# Designing a minibinder against a molybdopterin synthase sulfur carrier subunit

Nonpolar and charged side chains lie close together on the strands and loops of this site, so a binder must cover greasy surface without stranding charges away from water. The target is the molybdopterin synthase sulfur carrier subunit from an FCB group bacterium, and the binder has 91 residues. All structures here are computer-generated, and all binding effects are predicted from them rather than measured.

Target sequence: MRIIVKCFAGCKDAVGAASVEVDLPAGTTVGEAFAELVDAYPALASYDRSVMLAVNREYADRQSVLADGDELACIPPVSGGAESHPRR

Starting design: SPRLKKMLKDKKKIMKFIKKLRKEGKIEENLDEIEKLWKEMAEKYGVNNPLVKSEAKEIISFARRGEITADEFVDLASILLNIIIRVAMAQ

Backbone model:
Amino acid sequence: MRIIVKCFAGCKDAVGAASVEVDLPAGTTVGEAFAELVDAYPALASYDRSVMLAVNREYADRQSVLADGDELACIPPVSGGAESHPRR
Amino acid sequence: SPRLKKMLKDKKKIMKFIKKLRKEGKIEENLDEIEKLWKEMAEKYGVNNPLVKSEAKEIISFARRGEITADEFVDLASILLNIIIRVAMAQ
């Protein structure tokens, strides 16, 4: 299954692009997809607990299941030095 | 639902205004007015959710700091309005 990840603000800086396509197993959840992004782009780890995630421009919780062609938006908090421990 | 249709109409008006501002290059100088429109829509439909308020402030701050493009702002504005509608429908 392929999704389009849209990255905003600090998430865009961490990924190095405003948009990336990601191949994921069928049945992958929003939370699992973000964990895969953190594995690929370690700088995202600082946002892991604070990032807002939306699917197809709708609020999505981390247990929501993604479908082929979905758009996942990663929206970080504004200020500041959101410190979190790195996680894999 | 008549309530949902009304909310979707209100969203369409706000997004048309924001898209016009994007076309004219005037989003940054109208951020206070855009934030007022979001607040008025939330109040009109009884949405007093702290996450909605925080997200609205975050989006405005990204734009004011030059951290997002006009196209990105339009995308985030649509997401916020959809969240307002979803919260209002859940009440």

Each round makes substitutions in the incumbent, the best design so far, and compares the variant with it.

## Binder helix 4 and the preceding loop

Round 1. Is the E72G variant a stronger binder than the starting design?

Result: No, it is predicted to be weaker. Neither design settles into a reliable pose, so contacts cannot explain this. Glycine may destabilise helix 4.

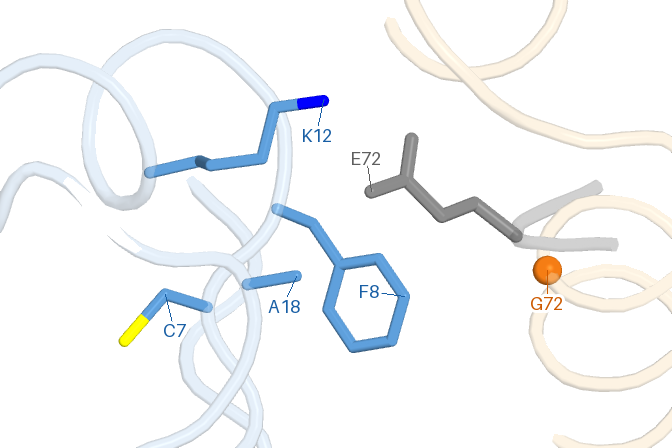
E72G, with the old side chain in grey, the new residue in orange and target C7, F8, K12 and A18 in blue. Each close-up shows one of several predicted models, with close polar atoms joined by dashes; the text counts only contacts that most of the models share.

Round 2. Does N82R, in helix 4, favour or disfavour binding?

Result: It disfavours predicted binding. The binder's placement stays uncertain, leaving the long, positive arginine with no identifiable partner.

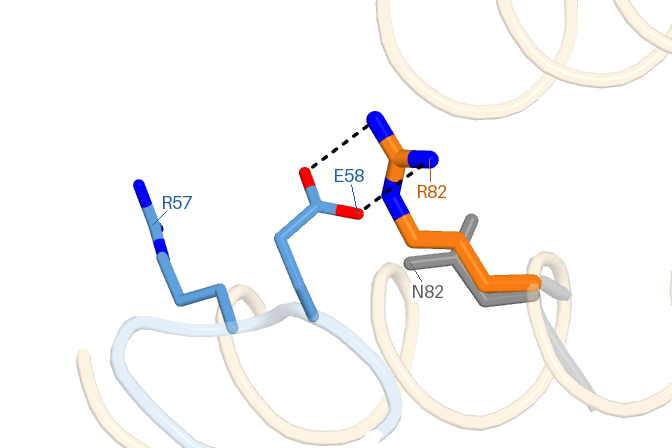
N82R near target R57 and E58, with the old binder laid onto the new pose.

Round 3. Is this binder improved by E67R/L76R?

Result: It appears not; computed binding worsens. One substitution reverses a loop charge and the other puts a charge into helix 4. No trustworthy pose emerges, and their effects cannot be separated.

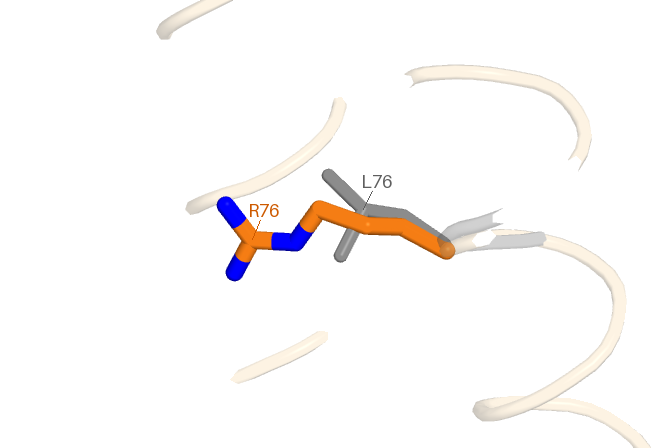
L76R, with the old binder laid onto the new pose and no target residue near enough to draw.

Round 4. Is the L76F variant better, worse or the same for binding?

Result: Worse, by prediction. Phenylalanine keeps the position nonpolar but adds bulk. With the docking unresolved, the cause is unclear.

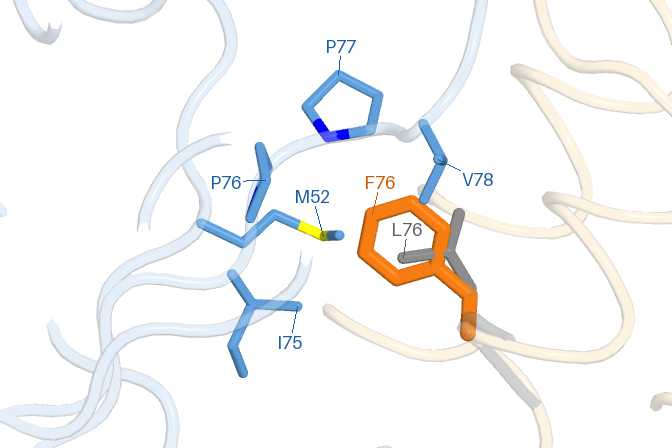
L76F near target M52, I75, P76 and V78, with the old binder superimposed on the new pose.

## Binder helices 3 and 4 against the target's loops and strands

Round 5. Does binding get worse or better with E58D/S78E?

Result: Far better, the prediction says, and this variant becomes the incumbent. The binder now has a well-defined pose. Its D58, in helix 3, rests against target V78, while its E78, in helix 4, lies along target R57 and forms a salt bridge with it. A foothold on each helix may fix the orientation, but this round cannot divide the credit.

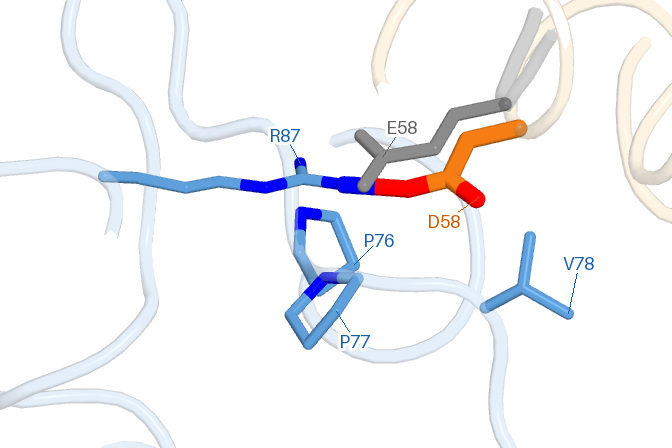
E58D near target P76, P77, V78 and R87.

Round 6. Does F62L damage binding?

Result: It does; predicted binding suffers greatly. Binder F62, in helix 3, covers target A9, P76 and V78, and leucine loses P76. Binder S61 also parts from target V78, and binder D75 from target F8. The broad ring probably helps seat both helices.

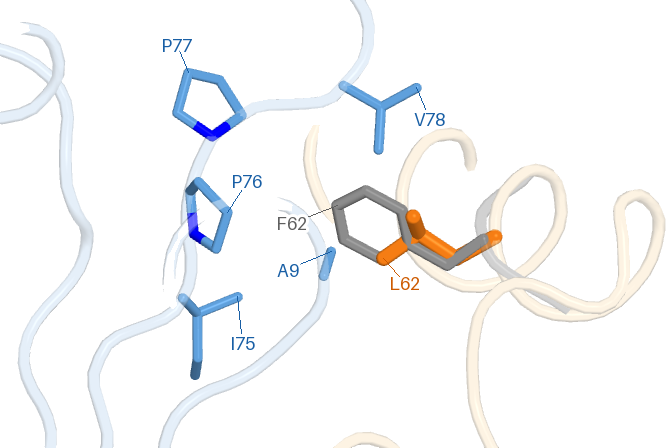
F62L near target A9, P76 and V78.

Round 7. Is the L76M variant a stronger binder than the incumbent?

Result: No, it is predicted to be far weaker. Both side chains touch target F8 and I75, so the contacts do not explain the drop. Flexible methionine may fill this space less snugly.

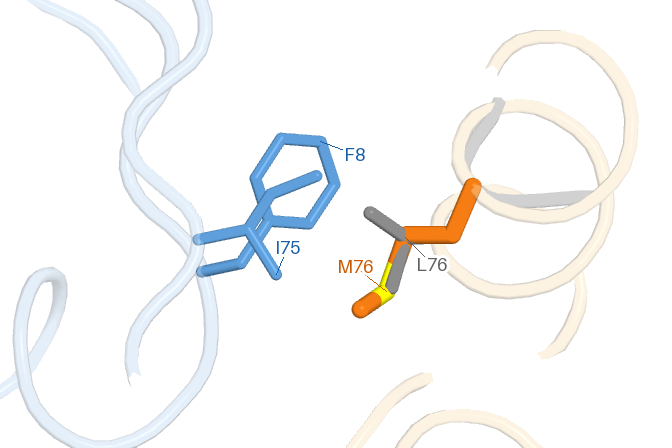
L76M beside target F8 and I75.

Round 8. Does L76I favour or disfavour binding?

Result: It strongly disfavours modelled binding. Isoleucine still meets target F8 and I75, but binder E78 no longer lies snugly against target R57. Together with the methionine result, this suggests that leucine's particular shape matters beyond its greasiness.

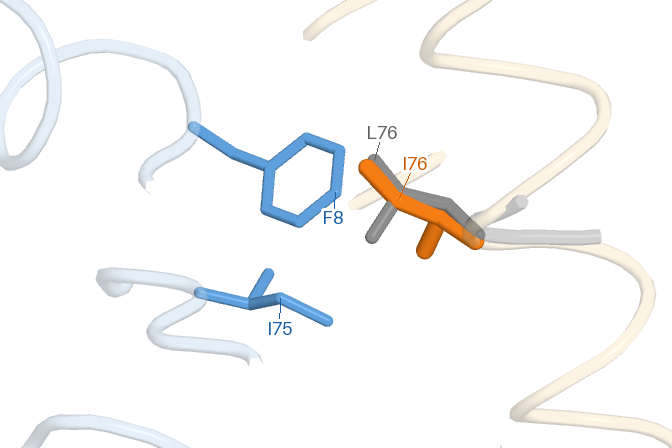
L76I beside target F8 and I75.

Round 9. Is this binder improved by I79Y?

Result: It appears not; computed binding worsens sharply. Binder I79, in helix 4, nestles among target A54, R57 and I75, whereas the tyrosine variant has no dependable pose. The ring is probably too large for the space.

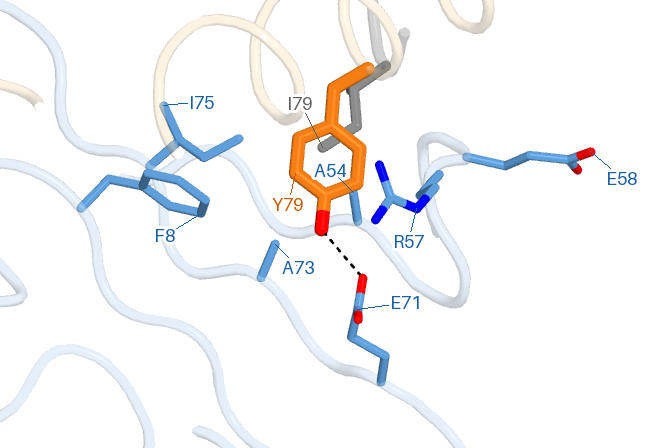
I79Y among target F8, A54, R57, A73 and I75.

Round 10. Is F62I/E78W better, worse or the same as the incumbent?

Result: Far worse, by prediction. The pose becomes uncertain. The pair removes both the ring covering target A9, P76 and V78 and the acid paired with target R57. Either loss, or both, could be responsible.

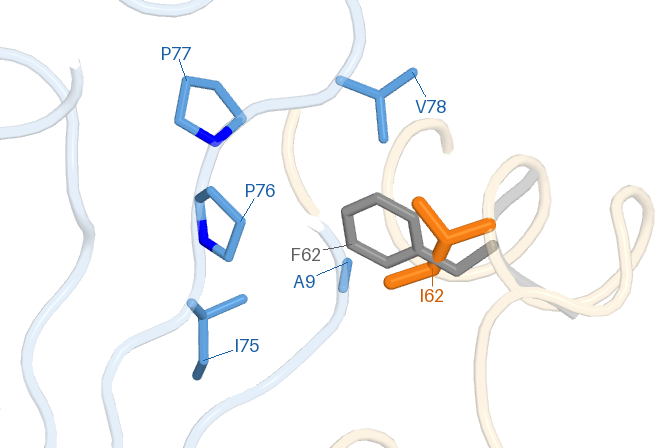
F62I near target A9, P76 and V78.

Round 11. Does binding get worse or better with S61I?

Result: Better, according to the prediction, and S61I is carried forward. Both serine and isoleucine reach target V78 from helix 3. A larger, nonpolar side chain is plausibly a better neighbour for valine than a hydroxyl is.

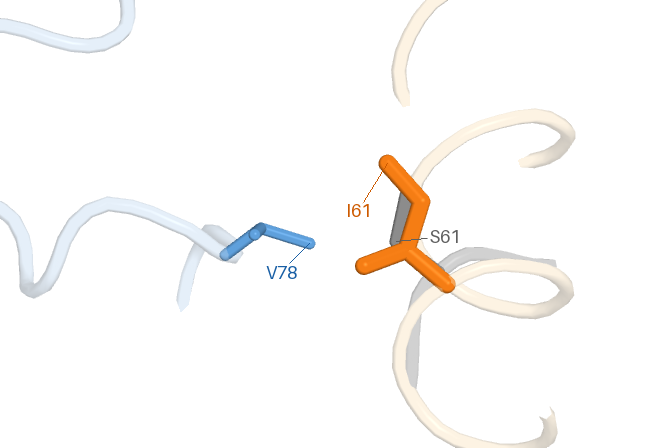
S61I beside target V78.

Round 12. Does D58E/I79V damage binding?

Result: It does; modelled binding suffers badly. Binder D58 hydrogen-bonds to the backbone of target V78 in the incumbent. Glutamate touches target P77 and V78 but lacks that bond. Valine keeps isoleucine's contacts with target A54 and R57, though with less bulk. This round alone cannot apportion the loss.

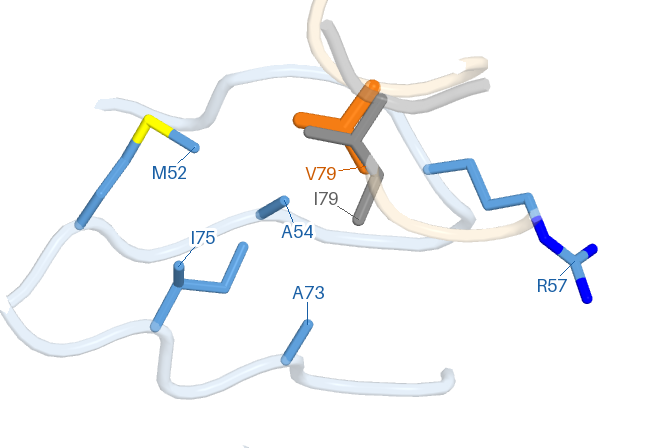
I79V among target M52, A54, R57 and I75.

Round 13. Is the variant with D58E alone a stronger binder than the incumbent?

Result: No, it is predicted to be weaker. Glutamate gains contact with target P77 and a salt bridge with target R87, yet again loses the hydrogen bond to target V78. The shorter aspartate seems to fit this loop better. The drop is smaller than in round 12, suggesting that I79V adds harm there.

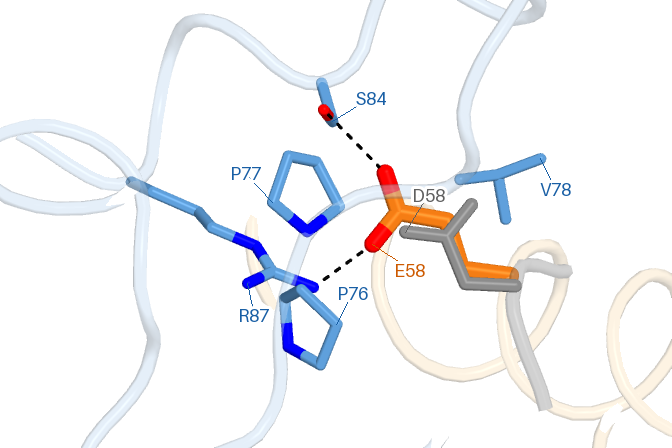
D58E near target P77, V78 and R87.

Round 14. Does E55L favour or disfavour binding?

Result: It favours predicted binding, and E55L joins the incumbent. This helix 3 position leans on target M52 before and after. Leucine likely suits the nonpolar methionine better and avoids the cost of drawing a carboxylate out of water.

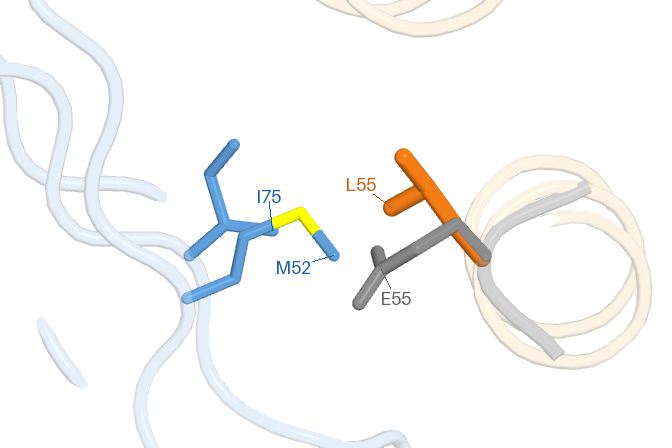
E55L near target M52 and I75.

## The target's polar residues and C-terminal tail

Round 15. Is this binder improved by E72R?

Result: It appears not; computed binding hardly changes, and E72 stays. Glutamate touches target F8 and forms a salt bridge with target K12. Arginine keeps the F8 contact and hydrogen-bonds to target S19 and the backbone of target A18, but sits against the like charge of target K6. Binder N82 also gains a hydrogen bond to target E58. Gains and losses may cancel.

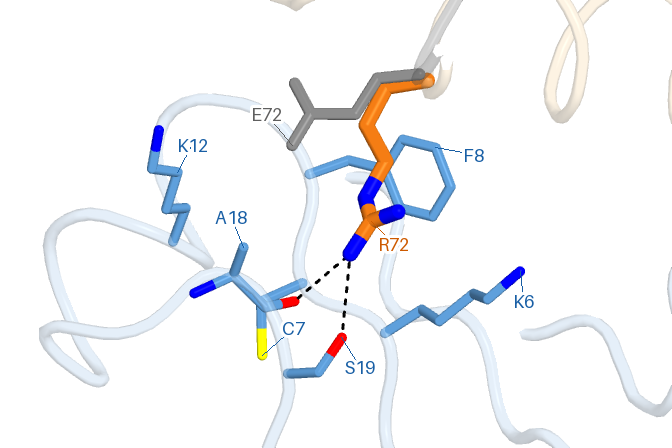
E72R among target K6, F8, K12, A18 and S19.

Round 16. Is the N82A variant better, worse or the same for binding?

Result: Far worse, by prediction. Binder N82 hydrogen-bonds to the backbone of target R57 and rests on target E58, while alanine only grazes them. The salt bridge from binder E78 to target R57 also disappears, so asparagine probably supports a small polar network.

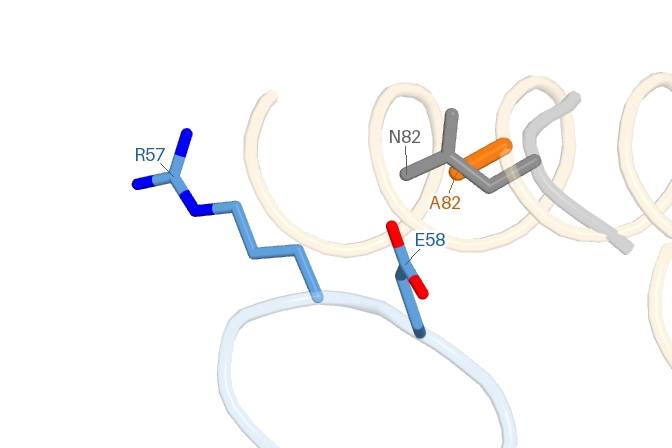
N82A beside target R57 and E58.

Round 17. Does binding get worse or better with F62R?

Result: Much worse, the prediction says. Arginine retains target A9 and V78, and adds a hydrogen bond to the backbone of target P77 and a salt bridge with target E83. Like leucine, however, it loses target P76. The polar gains apparently cannot replace an aromatic ring against proline.

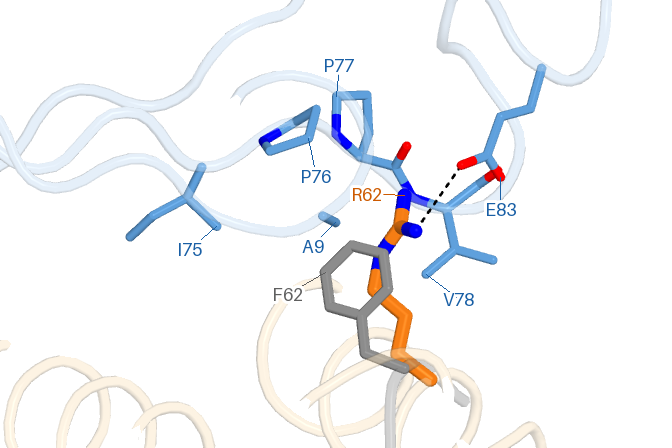
F62R near target A9, P76, P77, V78 and E83.

Round 18. Does S54F damage binding?

Result: It doesn't; predicted binding is about the same, and the incumbent stays. Binder S54, in helix 3, has no consistent target partner, whereas phenylalanine reaches target H85. That residue lies in the possibly mobile tail, where a contact may be worth little.

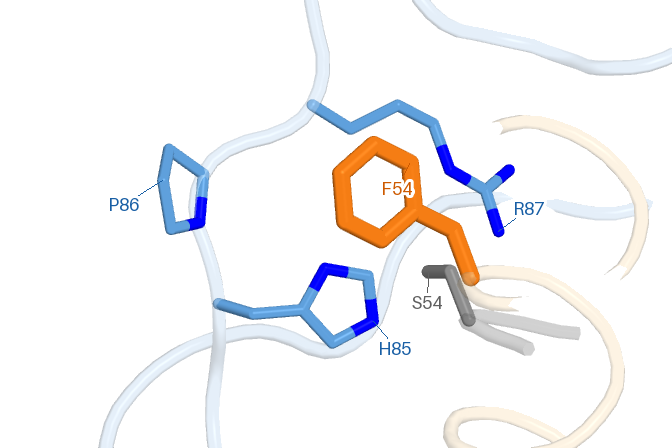
S54F near target H85, P86 and R87.

## The whole interface

The best design carries E55L/E58D/S61I/S78E. Its interface is confidently modelled, and its predicted binding is far better than the starting design's.

Final sequence: SPRLKKMLKDKKKIMKFIKKLRKEGKIEENLDEIEKLWKEMAEKYGVNNPLVKSLAKDIIIFARRGEITADEFVDLAEILLNIIIRVAMAQ

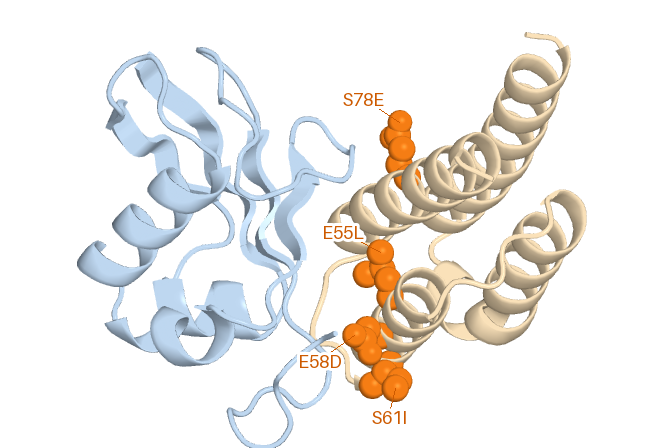
The final complex, with the target in pale blue, the binder in pale orange and side chains that differ from the start as orange spheres.

On binder helix 3, the predictions favour nonpolar cover: L55 on target M52, I61 on target V78, and aromatic F62 across target A9, P76 and V78. Binder position 58 prefers aspartate to glutamate. It lies against target P77 and V78, although its earlier backbone hydrogen bond is not seen in the final model.

On helix 4, they favour closely fitting aliphatic side chains: L76 on target F8 and I75, and I79 among target A54, R57 and I75. Target R57 takes polar partners, with binder D75 and E78 pairing with its charge and binder N82 bonding to its backbone. Binder I83 covers target M52 and Y59, though neither it nor binder D75 is varied here. Binder positions 54 and 72 tolerate phenylalanine and arginine respectively, without gain.

The predictions argue against removing the ring at binder position 62, reshaping the leucine at 76, resizing the isoleucine at 79 or trimming the asparagine at 82. They also disfavour trading a close fit for a salt bridge to the target's tail.